The target is a bacterial RNA pseudouridine synthase: MKFRPPNQRHRPLSILHHEDSFVVVDKLPDFLSVPGRDADMDDCVVARIRELFPAARGSLAAHRLDMETSGLMVLGLTPDAHCHLSLQFEQRRVHKSYIALVEGIVEADAGHIELAFRVDVHNRPLQILDPIHGKRGITDWEVVERRPTNTRIRFIPHTGRTHQLRVHAAHPEGLGHPIIGDRLYGKPSSQGRMMLHSTTLTFHHPEDETQLKFEIPVPF

The starting binder is a nanobody, numbered sequentially along its chain: QVQLVESGGGLVQPGGSLRLSCAASGFPFSVYAMNWVRQPPGKGLEWVSGILGVDGLTTYADSVEGRFTIIRDNDKKMVYLQMTSLKTEDTAVYYCARFMGYIINEKFKHEGQGTQVTVSS

Predicted complex (target, then binder):
Amino acid sequence: MKFRPPNQRHRPLSILHHEDSFVVVDKLPDFLSVPGRDADMDDCVVARIRELFPAARGSLAAHRLDMETSGLMVLGLTPDAHCHLSLQFEQRRVHKSYIALVEGIVEADAGHIELAFRVDVHNRPLQILDPIHGKRGITDWEVVERRPTNTRIRFIPHTGRTHQLRVHAAHPEGLGHPIIGDRLYGKPSSQGRMMLHSTTLTFHHPEDETQLKFEIPVPF
Amino acid sequence: QVQLVESGGGLVQPGGSLRLSCAASGFPFSVYAMNWVRQPPGKGLEWVSGILGVDGLTTYADSVEGRFTIIRDNDKKMVYLQMTSLKTEDTAVYYCARFMGYIINEKFKHEGQGTQVTVSS
Repeated sequence: MKFRPPNQRHRPLSILHHEDSFVVVDKLPDFLSVPGRDADMDDCVVARIRELFPAARGSLAAHRLDMETSGLMVLGLTPDAHCHLSLQFEQRRVHKSYIALVEGIVEADAGHIELAFRVDVHNRPLQILDPIHGKRGITDWEVVERRPTNTRIRFIPHTGRTHQLRVHAAHPEGLGHPIIGDRLYGKPSSQGRMMLHSTTLTFHHPEDETQLKFEIPVPF
Repeated sequence: QVQLVESGGGLVQPGGSLRLSCAASGFPFSVYAMNWVRQPPGKGLEWVSGILGVDGLTTYADSVEGRFTIIRDNDKKMVYLQMTSLKTEDTAVYYCARFMGYIINEKFKHEGQGTQVTVSS
């Protein structure tokens, strides 16, 4: 069976900032970035933004967060802004950080992960290590706080591969400590969500190139 | 038309308290993060505090954390700033704003006329 987001139509989308050409939001956990393939998977960030901004044109989404991931997203409200933002992601001019809770105690204070993963075609949507045919992901990390049974980590991805932070956290050649609540690579959490949140987002304004930075609180 | 109307400012002594209010209209209030920004005499705007529309999570500038509390009432379309332990450096015009305006170049925006807070003995 496919993983399905719960019905969240009772929870409004949180807007942090908007201009004529773009909008910045805080995505709910267990909520789609873009529409799913099935007819009952149409509630998502893009759909909510089209309702709030009926004049919006184009594909809107310049990047995605996994359904289970919460936090910062930016969307273009015009084709030109969407194109400009998409190029920034492609050229690695967007800087992001995430806060996560991982299982166990991470002994090192900081590190660098550079591993190549691809989809496991026999076990979709799982991603598996493949140094030959996989796509290289690059993640820096640092410990924010060690607790008795878990560790708070700041992840700084430099690439945006599918499930990148999740597999970099869980794999023994990466961090070796799965994200709490990750149903694919970790264990369920008592709060019923994956403990991964997009916390900071730095990009350039699509019209005047002014550098913009957004930061939101972590809900866990 | 979007309107944000600030009130509740005044003259207080150091260590005193005030509660600022912001009445909002003309937009879907509950989906927007709301912010307080301030303009000290002869200076630019600086961000003070923010509150998310959905989870109600709050953030504060270092200079006010522990002293100020931001509150929202979605039913009444109101944002408040409860200020305590006021200092002379808190003297400013205070504005509420829909936009976070957390920009490296400090290009904050405001939509209301603001309310004056003066802290002096």

All structures and outcomes described here are predicted by a structural model, so they are likely but untested by experiment.

What happens if we change the binder's tyrosine 32 to asparagine? Tyr32 lies against target Ile15 and His18 and hydrogen-bonds to the histidine.

Prediction: The mutant ranks far worse than the starting design, our template, and cannot be placed reliably on the target. Asparagine can form hydrogen bonds, but probably lacks the ring's reach and surface.

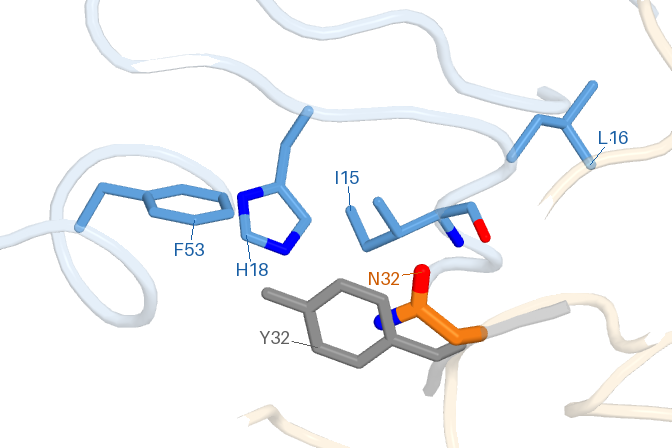
Tyrosine 32 to asparagine, with the old side chain gray, the new one orange, and target Ile15, His18 and Phe53 blue. The close-ups each come from a single predicted structure, whose polar contacts are dashed; the description keeps to bonds found in a majority of the models.

What about tyrosine 102 to phenylalanine with isoleucine 103 to leucine? Tyr102 rests on target Lys213, Phe214 and Glu215, while Ile103 grazes target Gln211, Leu212 and Lys213.

Prediction: Predicted affinity is about the same, and the template stays. Neither new residue keeps a steady contact, suggesting that this patch contributes little.

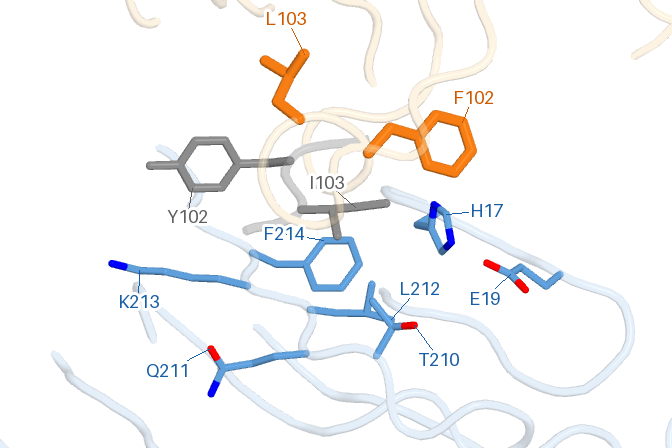
Tyrosine 102 to phenylalanine and isoleucine 103 to leucine, near target Gln211 through Phe214.

How does valine 54 to glycine fare? The valine sits against target Pro12, Leu13, Ser14 and Leu28.

Prediction: Predicted affinity increases, and this mutant becomes the template. Gly54 only brushes target Pro12, but binder Val31 now meets target Leu52, and the binder's own Leu52 meets target Leu16. Removing the side chain may let neighboring residues settle closer.

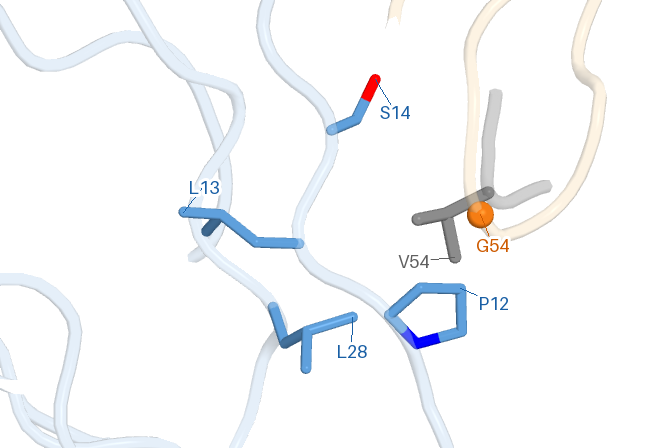
Valine 54 to glycine, beside target Pro12, Leu13, Ser14 and Leu28.

Binder Glu106 has no lasting contact with the target. What follows from changing glutamate 106 to arginine?

Prediction: The modelled interaction gets stronger, so Arg106 joins Gly54 in the template. It forms salt bridges with target Glu19 and Asp208 and leans on Leu212. A long, positive side chain plausibly suits an acidic patch that would repel glutamate.

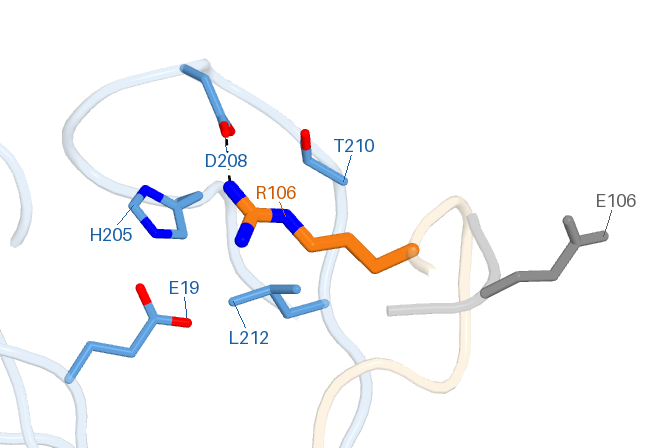
Glutamate 106 to arginine, with target Glu19, Asp208 and Leu212.

What if we combine tyrosine 32 to aspartate with leucine 57 to asparagine? Tyr32 engages target Ile15 and His18, and Leu57 covers target Pro217 and Pro219.

Prediction: The mutant is predicted to bind far worse, with no dependable placement. Both changes put small polar groups against largely nonpolar surfaces, a likely cost that we cannot apportion between them.

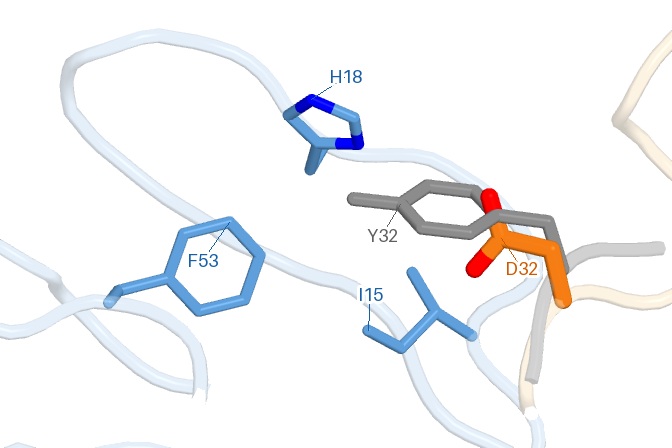
Tyrosine 32 to aspartate, near target Ile15, His18 and Phe53.

Binder Phe99 contacts target His17 and His18. What does adding a hydroxyl do, changing phenylalanine 99 to tyrosine?

Prediction: Predicted affinity decreases. Tyr99 keeps target His17 but loses His18, perhaps because the ring must shift to accommodate the hydroxyl.

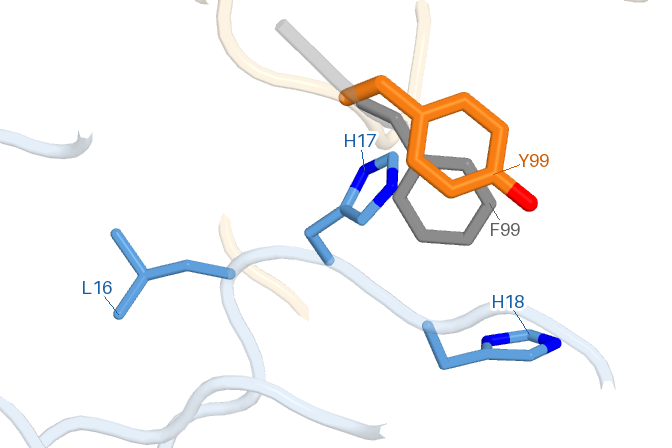
Phenylalanine 99 to tyrosine, beside target Leu16, His17 and His18.

In the current template, binder Tyr102 rests on target His17. How does tyrosine 102 to histidine compare?

Prediction: It ranks about level and is not carried forward. His102 skims target Lys213, Phe214 and Glu215, and binder Pro28 leaves target Leu52. Position 102 appears tolerant, at least of these rings.

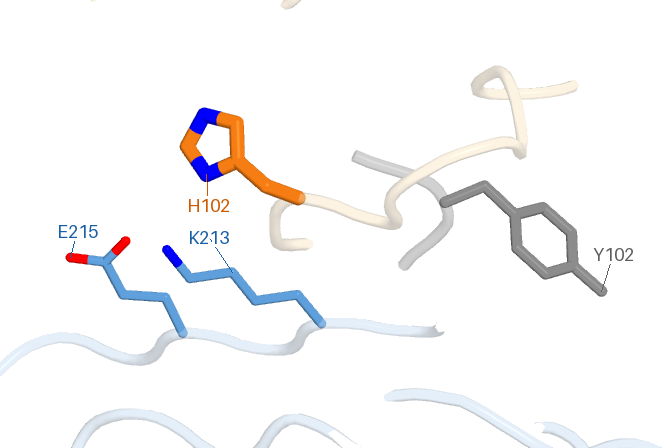
Tyrosine 102 to histidine near target Lys213 and Glu215, with the old binder overlaid on the new pose.

What do we expect from tyrosine 32 to tryptophan? The tyrosine touches target Ile15 and His18, with a hydrogen bond to the latter.

Prediction: The mutant underperforms the template in silico. Trp32 touches both residues and adds target Phe53, but the hydrogen bond disappears and binder Val31 loses target Leu52. The extra surface apparently does not repay those losses.

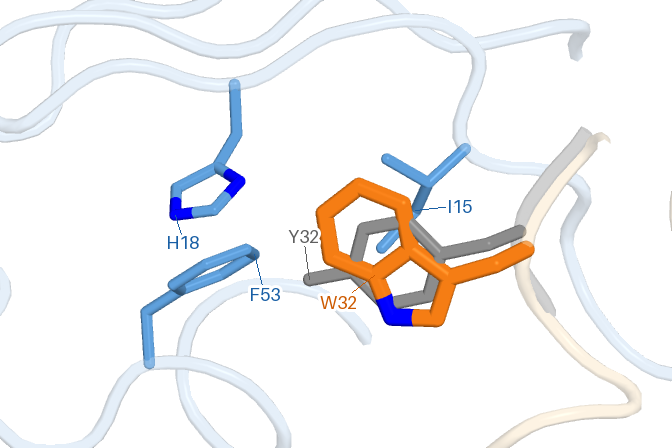
Tyrosine 32 to tryptophan, with target Ile15, His18 and Phe53.

And tyrosine 32 to leucine, replacing that same ring against target Ile15 and His18?

Prediction: Predicted affinity decreases sharply. Leu32 retains only target Ile15, and binder Pro28 parts from target Leu52. Hydrophobicity alone seems insufficient without the contact and hydrogen bond to target His18.

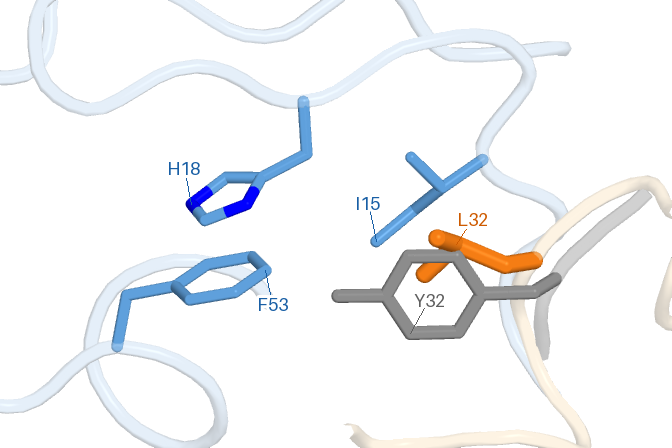
Tyrosine 32 to leucine, with target Ile15, His18 and Phe53.

What comes of glycine 53 to proline together with methionine 100 to lysine? The Gly53 backbone hydrogen-bonds to target Ser14, while Met100 has no regular partner on the target.

Prediction: This mutant outperforms the template in silico and replaces it. Pro53 rests against target Ser14 in place of the hydrogen bond, and Lys100 makes no steady contact. Binder Pro28 and Ile104 lose target Leu52 and Lys213, respectively. Proline may stiffen its loop, but the contacts do not explain the gain, and neither change can be credited alone.

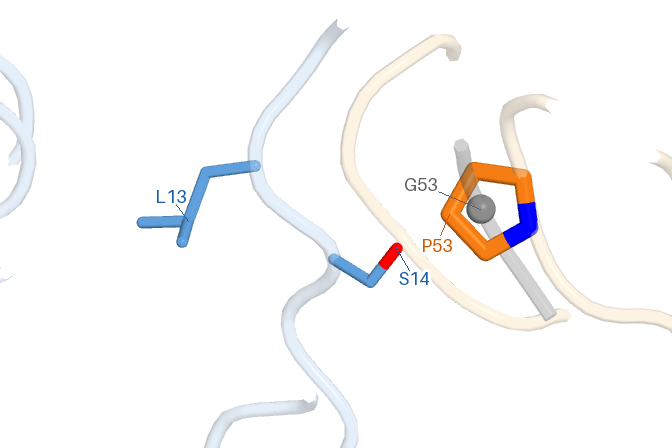
Glycine 53 to proline, beside target Leu13 and Ser14.

Binder Phe99 now spans target Leu16, His17 and His18. What happens with phenylalanine 99 to threonine?

Prediction: The modelled interaction gets much weaker. Thr99 hydrogen-bonds to target His17, and binder Val31 gains contact with target Ile15, but these apparently cannot replace the ring's broad coverage.

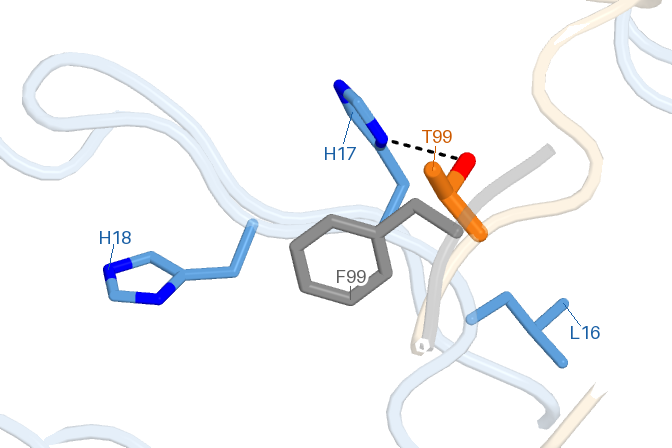
Phenylalanine 99 to threonine, with target Leu16, His17 and His18.

Where does serine 30 to valine rank when paired with phenylalanine 99 to tyrosine? Ser30 just reaches target Pro12, and Phe99 lies across target Leu16, His17 and His18.

Prediction: The pair ranks far worse. Val30 still only grazes target Pro12, and Tyr99 holds only His17. Binder Arg106 gains target His205, while binder Val31 loses target Leu52. The reduced contact at position 99 echoes the earlier tyrosine mutant, though valine may add to the cost.

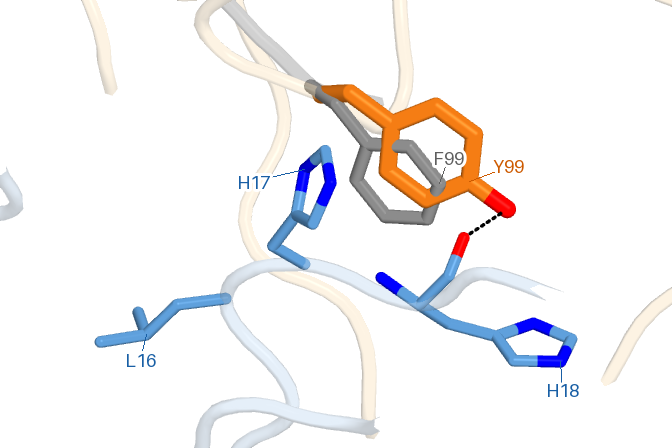
Phenylalanine 99 to tyrosine, near target Leu16, His17 and His18.

What if phenylalanine 99 to threonine comes with arginine 106 to glycine? In this template Phe99 covers target Leu16 through His18, and Arg106 forms a salt bridge with target Glu19.

Prediction: Predicted affinity decreases greatly, and no trustworthy arrangement of the complex emerges. Threonine is already costly alone, and losing the salt bridge probably compounds that.

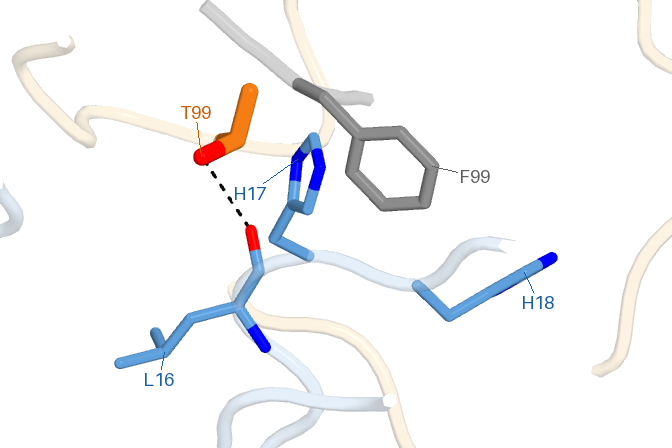
Phenylalanine 99 to threonine, beside target Leu16, His17 and His18.

How does tyrosine 32 to asparagine behave in the present template? Tyr32 still sits against target Ile15 and His18 and keeps its hydrogen bond.

Prediction: Again the mutant is predicted to bind far worse, and its position on the target is uncertain. The gains elsewhere do not seem to make this tyrosine dispensable.

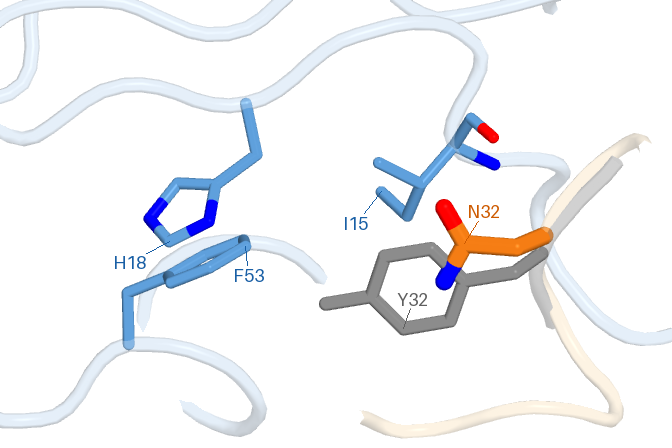
Tyrosine 32 to asparagine, near target Ile15, His18 and Phe53.

The binder's Leu52 leans on target Pro217. What does leucine 52 to lysine do?

Prediction: The modelled interaction gets weaker. Lys52 trades the proline contact for a salt bridge with target Asp26, and binder Tyr102 picks up target Phe214. The new charge pair may not repay the lost nonpolar contact and the cost of stripping water from lysine.

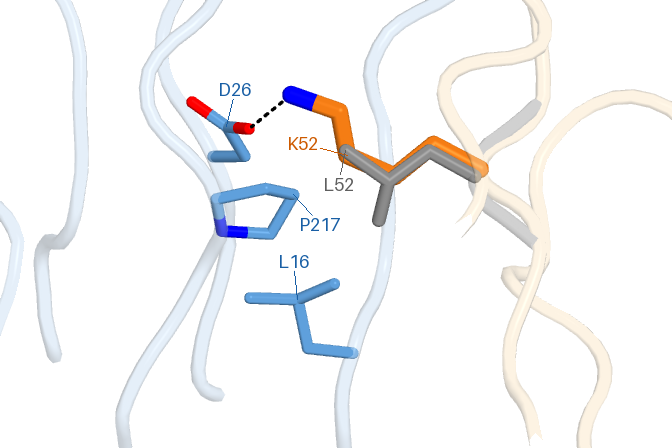
Leucine 52 to lysine, with target Leu16, Asp26 and Pro217.

What about tyrosine 32 to isoleucine with leucine 57 to valine? Tyr32 contacts target Ile15 and His18, and Leu57 lies over target Pro217 and Pro219.

Prediction: The mutant underperforms by a wide margin in silico, and the binder shifts on the target. Ile32 keeps only target Ile15, and Val57 scarcely reaches Pro217. Binder Thr59 loses target Pro217, and binder Phe99 loses target Leu16 and His18. In exchange, binder Pro28 meets target Leu52 and Phe53, and binder Arg98 hydrogen-bonds to target His18. The smaller side chains together probably fail to hold the original fit.

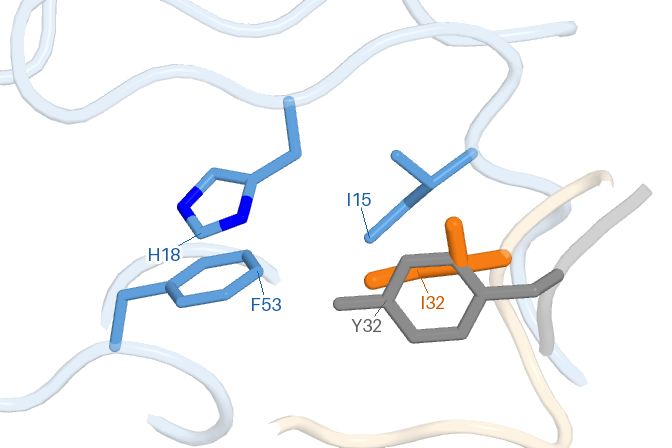
Tyrosine 32 to isoleucine, beside target Ile15, His18 and Phe53.

The best design of the series carries glycine 53 to proline, valine 54 to glycine, methionine 100 to lysine and glutamate 106 to arginine. It ranks far better than the start, and its interface is predicted with confidence.

Its sequence is: QVQLVESGGGLVQPGGSLRLSCAASGFPFSVYAMNWVRQPPGKGLEWVSGILPGDGLTTYADSVEGRFTIIRDNDKKMVYLQMTSLKTEDTAVYYCARFKGYIINRKFKHEGQGTQVTVSS

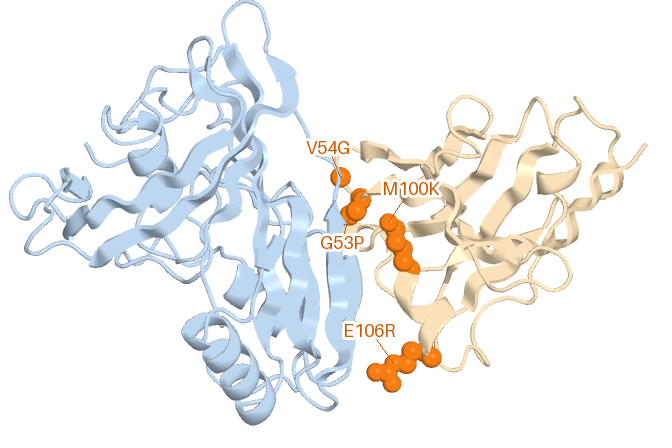
The whole final complex, with the target pale blue, the binder pale orange and the side chains that differ from the start as orange spheres.

So what does this target want from a binder? The predictions favor close coverage of target Ile15 through His18. Binder Val31 and Ala33 pair their backbones with that of target Ile15, while tyrosine at binder position 32 supplies both a ring and a hydrogen bond, and phenylalanine at 99 supplies a broad nonpolar face. They also favor leucines at binder positions 52 and 57, which with Thr59 cover the patch at target Pro217 and Pro219, and arginine at 106 facing target Glu19. Glycine is preferred to valine at 54, while proline at 53 and lysine at 100 are supported only as a pair. Positions 102 and 103 tolerate the substitutions tried.

The predictions disfavor smaller or bulkier residues at 32, tyrosine or threonine at 99, and lysine at 52. Shorter or polar residues at 57 are suspect, though they appear only alongside changes at 32. In these models, a new hydrogen bond or salt bridge does not make up for losing the central aromatic and nonpolar contacts.